# Design review: a minibinder for ribosomal protein S18-alanine N-acetyltransferase

The target is ribosomal protein S18-alanine N-acetyltransferase from Cyanophyceae.

Target sequence: MSAETEPQTPELPQAQLLGPDQLEACLALDQASLAGLWTQEQWQQELSQSDRLCMGLLVDQHLIAVACGWLVVDELQISAVAVAPDQRRQGHGRHVLIALLQEAGRRGAASATLEVSPANTAATTLYERCGFSTQGIRRGYYRNGDDALIQWARLQDTEAVRIAAHS

Starting binder sequence: QKKAERKLISVVIEYDDDDIAKEFLDANYEELKKEGITADRLAELVKKYPEHKKVFSFLLRVFRTNYYQ

Co-folded model of the target and the binder:
């Protein structure tokens, strides 16, 4: 009654912690999905430091999704979630976000936070399904004067912990 | 000689308020930039001032969102 009867979904690639050997792949995904969020130097820093966590999904050696956050004390500050445009709507964003939350939890994170545009309903829906809730609206948060939703989760209440507890 | 950073720290300690701190950061960013403020420095301040970690953590998120690039 072991592992052969547990999975009820197709085997999916496992998310993995990315290092500097994935720099070019991250730059390509960033350009395709995030319109150049970070420079090469910034990606190098995000991939090289132990408290800056970037989780990735690779299929046939191609990076198709990434989730990044910075663990500061016991709070994970999520800074990027991206899925390759041709791989969207297949659960990959949720998969890589859950993996990021699980890795941060192993490292002592108690909570996670992020900012998101209220107009980005796809992202806000994804985060809510993973256990985030809107804590408020921060007026004028972005440099262009736009507001942000502040979303927050206690790690114990996230899907990352719930999925781990089902085994 | 990091006068703007010392004043930012003083504002955070005195008011312990996200909105006041963000207002100072936004208004004084050019001088903070000239002095060499970085995301790593703000992360150090989160650790150095645990009584104000909420406000410094918020400033770090503001900095990374609006000024990191």

All structures and binding outcomes here were predicted by computation, not measured.

## 1. Positions 46 and 61

With methionine in place of the binder's Val46 and serine in place of Arg61, the mutant was predicted to bind far worse than the starting design. Position 46, in helix 3, packed against the target's Val72 either way. Arg61, in helix 4, had formed salt bridges with the target's Glu75 and Glu115 and lain against Gln77 and Thr113. Serine hydrogen-bonded to Glu115 but lacked the charge and reach for the rest, which probably mattered more.

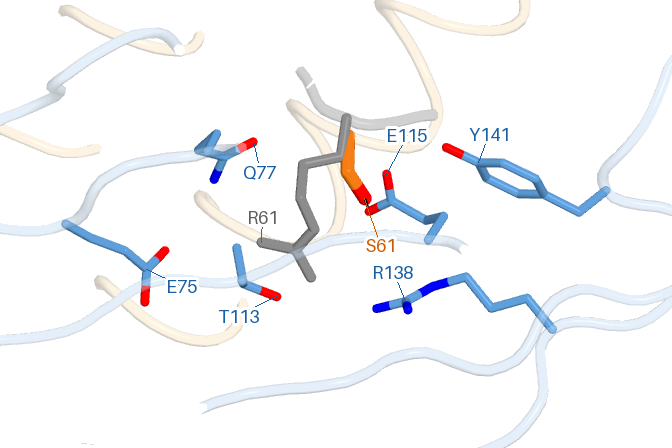
Serine in place of Arg61 near Glu75, Gln77 and Glu115, with the old side chain gray, the new one orange and target residues blue. Here and below, any dashes link polar atoms that lie close in one sampled model; the text follows the consensus of the predictions, so the two can differ.

## 2. Position 65

Alanine in place of Thr65, in helix 4, rendered the modelled binder stickier toward the target, and the edit was kept. Both residues packed against the target's Tyr141 and Tyr142, so the contacts did not explain the gain. Alanine's greater preference for helices may have helped.

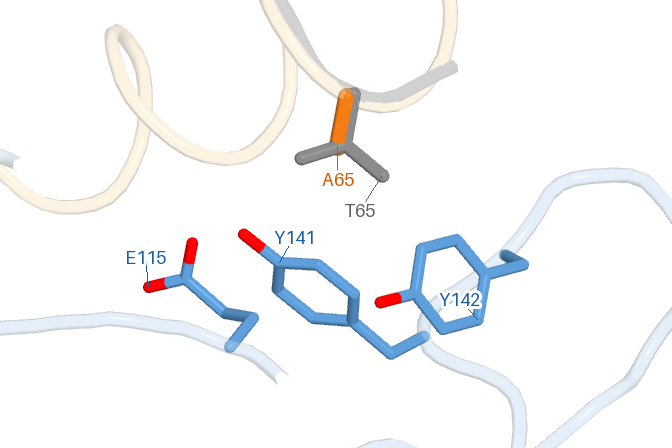
Alanine in place of Thr65, with the target's Tyr141 and Tyr142.

## 3. Positions 22 and 43

The binder bearing proline in place of Lys22 and threonine in place of Ala43 was predicted to stick far worse than the best design so far. It could not be placed reliably on the target, so its contacts were unknown. Lys22, in helix 2, had hydrogen-bonded to the target's Gly140 backbone, and Ala43, in helix 3, had rested on Trp70. Proline may have disrupted its helix, or branched threonine may have crowded Trp70.

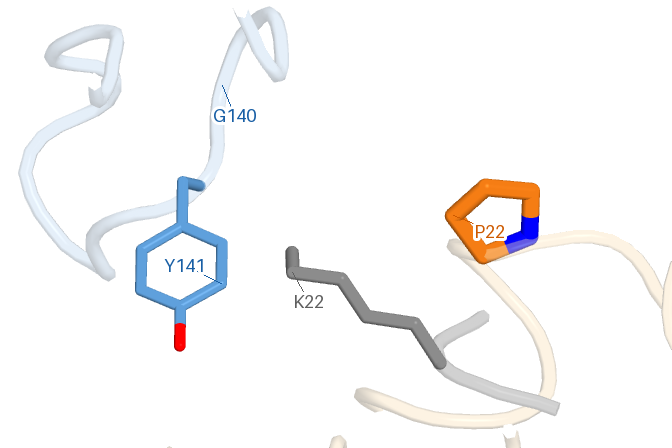
Proline in place of Lys22, laid onto the earlier design's pose beside the target's Gly140 and Tyr141.

## 4. Positions 58 and 61

With lysine in place of Phe58 and histidine in place of Arg61, predicted binding fell sharply. Phe58, in helix 4, had packed against the target's Arg138 and Tyr141, whereas lysine only grazed Ile150. Histidine kept arginine's packing and hydrogen-bonded to Glu115 but, being shorter and mostly neutral, formed no salt bridge. Either loss could have been responsible.

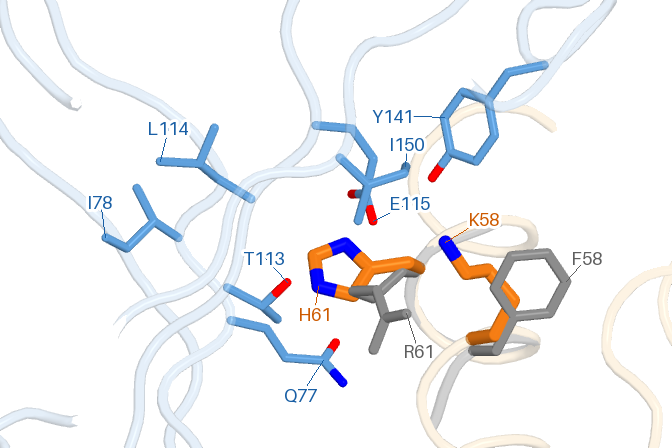
Histidine in place of Arg61 and lysine in place of Phe58, with the target's Glu115, Tyr141 and Ile150.

## 5. Position 68

For the mutant with serine in place of Tyr68, predicted affinity stayed about level, and the edit was not kept. In the binder's C-terminal tail, tyrosine had packed against the target's Trp38, Gln42 and Glu46 and hydrogen-bonded to Gln45, Glu46 and Arg52. Serine retained only a backbone hydrogen bond to Gln42, suggesting that the ring's contacts were worth little overall.

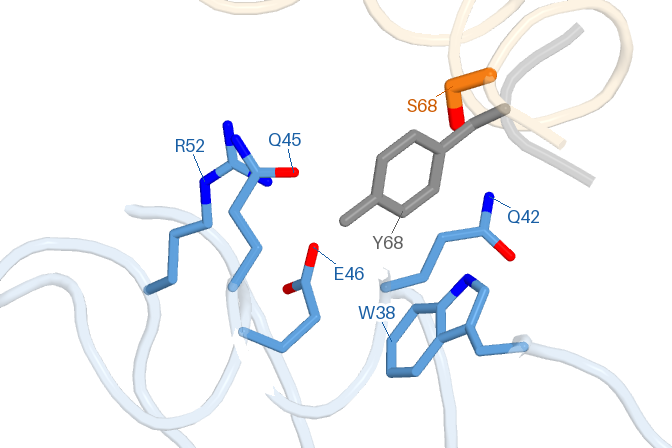
Serine in place of Tyr68, with the target's Trp38, Gln42, Glu46 and Arg52.

## 6. Positions 68 and 69

Glycine in place of Tyr68 and asparagine in place of Gln69 made predicted binding stronger, and both were carried forward. Glycine hardly met the target, but asparagine packed against its Gln42, which glutamine had only brushed. The binder's Arg64 also gained a hydrogen bond to the target's Ser79. A more flexible tail may have let the last residue settle, though the edits' shares were not separated.

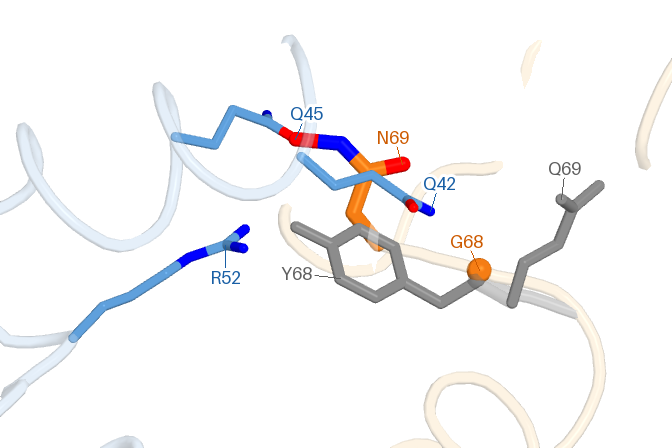
Asparagine in place of Gln69 and glycine in place of Tyr68, with the old binder laid onto the new pose near the target's Gln42, Gln45 and Arg52.

## 7. Positions 66 and 67

When helix 4 carried glutamine in place of Asn66 and aspartate in place of Tyr67, the binder was expected to bind far worse. Asn66 had hydrogen-bonded to the backbone of the target's Tyr141 and Arg143. The longer glutamine lost these bonds and merely packed against Arg143. Aspartate gave up tyrosine's packing on Arg143 and made a backbone hydrogen bond to Gln42. Together they probably loosened the hold on the target's Tyr141–Arg143 loop.

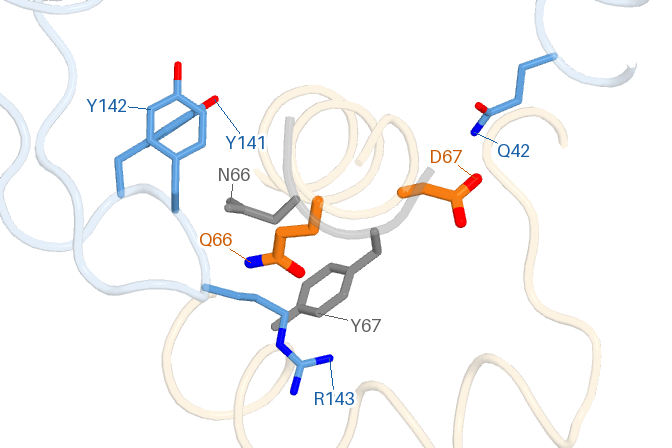
Glutamine in place of Asn66 and aspartate in place of Tyr67, with the target's Gln42, Tyr141 and Arg143.

## 8. Positions 53 and 57

Arginine in place of Lys53 and leucine in place of Ser57, both in helix 4, rendered the binder stickier in the prediction, and both were adopted. Position 53 lost its salt bridge to the target's Asp74. Leucine kept serine's backbone hydrogen bond to Gln77 and added packing against Val72 and Glu75. Covering this partly nonpolar strand surface was the likelier source of the gain.

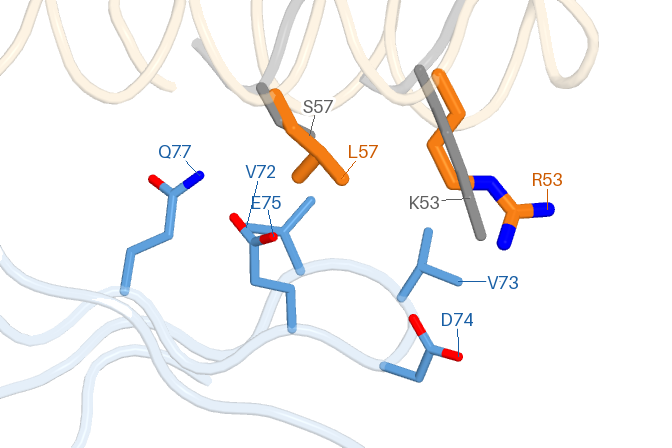
Leucine in place of Ser57 and arginine in place of Lys53, with the target's Val72, Asp74, Glu75 and Gln77.

## 9. Position 22

The binder bearing histidine in place of Lys22 was predicted to stick about as well as the best design so far, which stayed unchanged. Histidine still packed against the target's Tyr141 but lost the hydrogen bond to the Gly140 backbone, so that bond appeared dispensable.

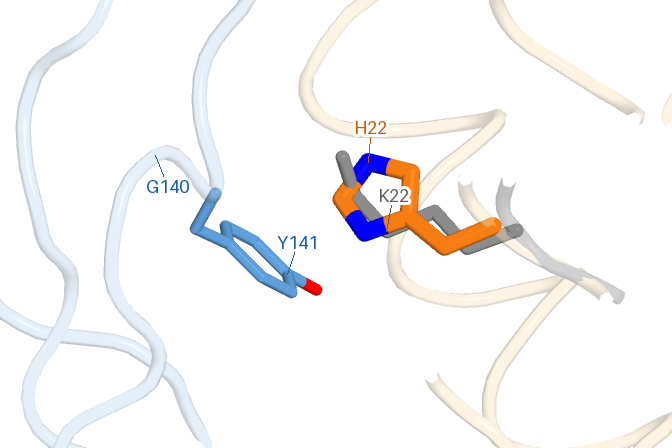
Histidine in place of Lys22, with the target's Gly140 and Tyr141.

## 10. Positions 57 and 64

With serine in place of Leu57 and methionine in place of Arg64, computed binding dropped steeply. Serine gave up the packing against the target's Val72 and Glu75, and the binder's Leu60 also lost contact with Val72 and Gln77. In helix 4, methionine still lay against Trp70 and removed a positive charge near the target's Arg52, but it lost arginine's salt bridge to Glu46 and hydrogen bond to Ser79. Both edits plausibly contributed.

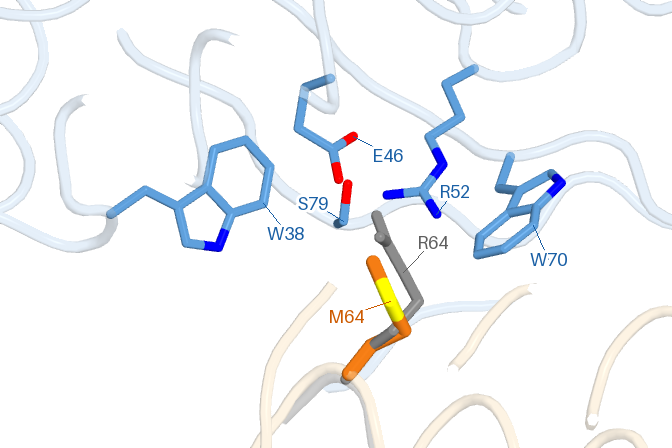
Methionine in place of Arg64, with the target's Glu46, Arg52, Trp70 and Ser79.

## 11. Positions 57 and 69

For the mutant with lysine in place of Leu57 and methionine in place of Asn69, predicted affinity fell. Lysine gained salt bridges to the target's Asp74 and Glu75 but no longer covered Val72. In the best design so far, Asn69 hydrogen-bonded to Trp38 and Glu46, with backbone hydrogen bonds to Gln45 and Arg52. Methionine kept only the packing against Trp38 and Gln42. The new charge pairs apparently did not offset these losses.

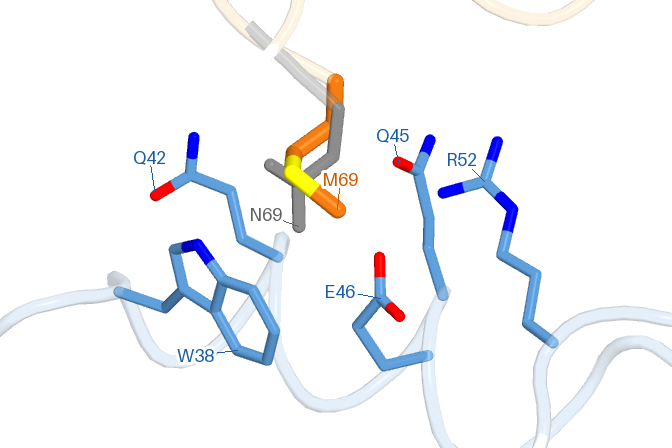
Methionine in place of Asn69, with the target's Trp38, Gln42, Glu46 and Arg52.

## 12. Positions 64 and 69

Leucine in place of Arg64 and histidine in place of Asn69 made modelled binding weaker. Like methionine, leucine packed against the target's Trp70 but could not bond to Glu46 or Ser79. Histidine packed more broadly than asparagine and kept the hydrogen bond to Glu46, though not that to Trp38. Losing arginine's polar contacts was a likely cause, but was not isolated.

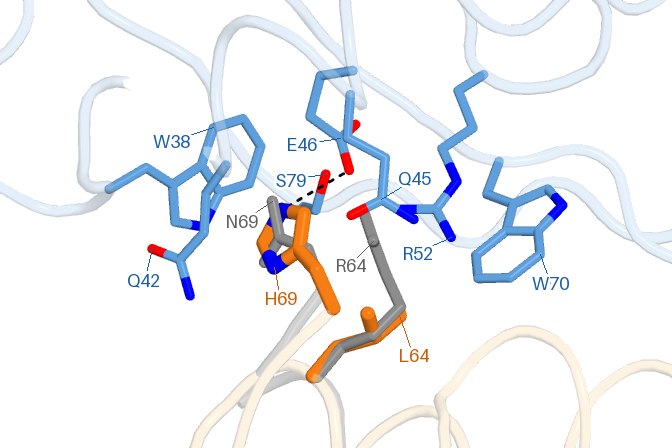
Histidine in place of Asn69 and leucine in place of Arg64, with the target's Trp38, Glu46, Trp70 and Ser79.

## 13. Positions 61 and 66

Given lysine in place of Arg61 and histidine in place of Asn66, the binder was predicted to bind far worse. Lysine kept the salt bridge to the target's Glu115 but lost Glu75, Thr113 and Tyr141. Histidine still hydrogen-bonded to the Tyr141 backbone but no longer packed against Tyr142. The binder's Asp19 and Lys22 also lost their target contacts. Charge alone may not substitute for arginine's broad guanidinium group, although histidine could share the blame.

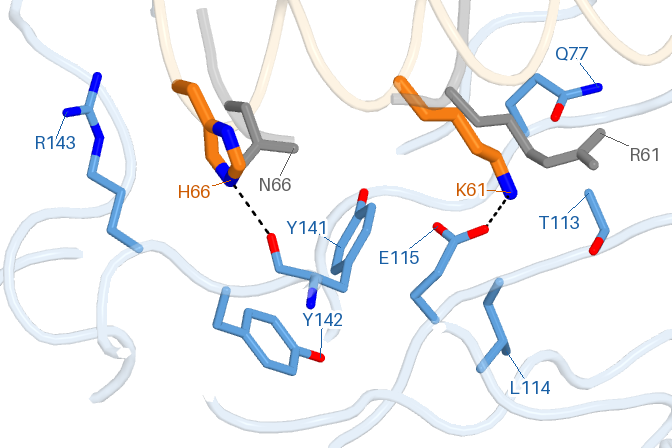
Lysine in place of Arg61 and histidine in place of Asn66, with the target's Glu115, Tyr141, Tyr142 and Arg143.

## 14. Positions 61 and 68

Tyrosine in place of Arg61 and leucine in place of Gly68 rendered the modelled binder much less sticky. Leucine, like glycine, only skimmed the target's Gln42. Tyrosine added packing against Leu114 and hydrogen-bonded to the backbone of Ile78 and Glu115, but the salt bridges disappeared, pointing to position 61 as the likelier cause.

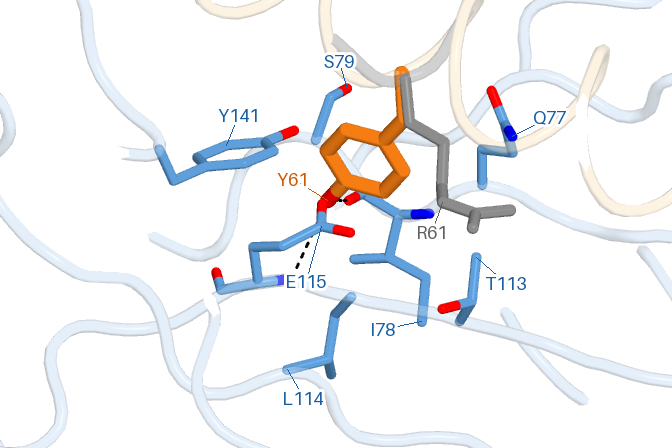
Tyrosine in place of Arg61, with the target's Ile78, Leu114 and Glu115.

## 15. Position 61

The binder bearing only tyrosine in place of Arg61 was predicted to stick far worse than the best design so far. The ring made the same contacts as in the previous mutant, and the binder's Leu60 lost its packing against the target's Val72 and Gln77. This edit was therefore sufficient for a large loss. Aromatic packing apparently could not replace a positive charge spanning Glu75 and Glu115.

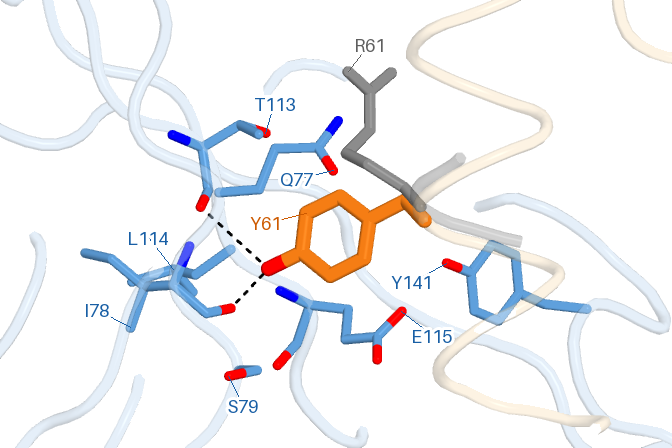
Tyrosine in place of Arg61, with the target's Gln77, Thr113 and Glu115.

## 16. Position 22

With tyrosine in place of Lys22, predicted binding fell. Tyrosine still packed against the target's Tyr141, its hydrogen bond moved from the backbone of Gly140 to that of Tyr141, and the binder's Asp26 gained a salt bridge to Arg143. Since histidine had lost the Gly140 bond without evident cost, the contacts did not explain the decline.

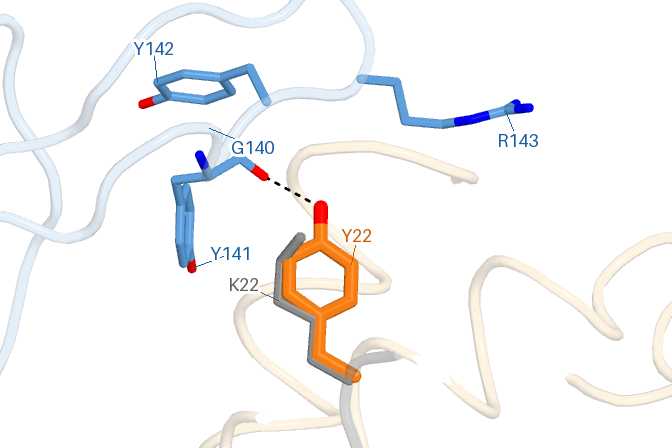
Tyrosine in place of Lys22, with the target's Gly140, Tyr141 and Arg143.

## The best design

Mutant 8 was best overall, carrying Arg53, Leu57, Ala65, Gly68 and Asn69. It was predicted to bind far better than the starting design, with a confidently modelled interface.

Final sequence: QKKAERKLISVVIEYDDDDIAKEFLDANYEELKKEGITADRLAELVKKYPEHRKVFLFLLRVFRANYGN

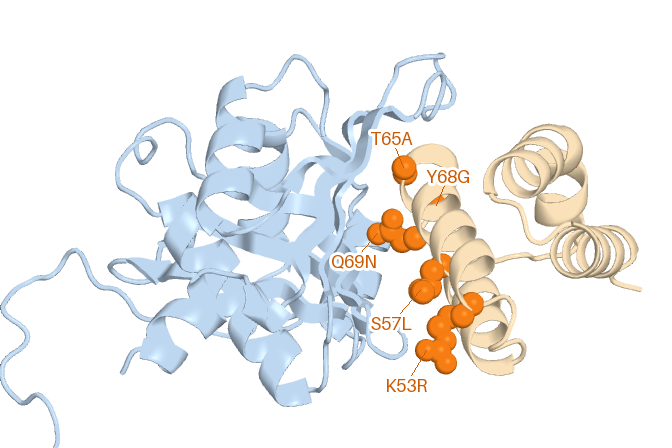
The whole final complex, with the target pale blue, the binder pale orange and side chains that differ from the start as orange spheres.

## What this target wants

The predictions favored an interface carried by the binder's helix 4. The clearest preference was arginine at 61, spanning the target's Glu75 and Glu115. Every mutant lacking it fared far worse, though only tyrosine was tested alone. Alanine was favored over threonine at 65, against the target's Tyr141 and Tyr142.

Paired edits suggested further preferences: leucine at 57 over the target's Val72, arginine at 64 reaching Glu46 and Ser79, and asparagine at 66 bonding to the backbone of the Tyr141–Arg143 loop. They also supported keeping aromatic residues at 58 and 67, against the target's Arg138 and Arg143 respectively, and ending the binder with glycine and asparagine near Trp38 and Gln42. The binder's Asp18 and Asp19 paired with the target's Arg138, and Asp40 with Arg52, but none was varied.

The predictions argued against trading the arginines at 61 and 64 for uncharged residues, or Leu57 for a polar one. Position 22 accepted lysine or histidine, while tyrosine was disfavored, as was proline when combined with threonine at 43.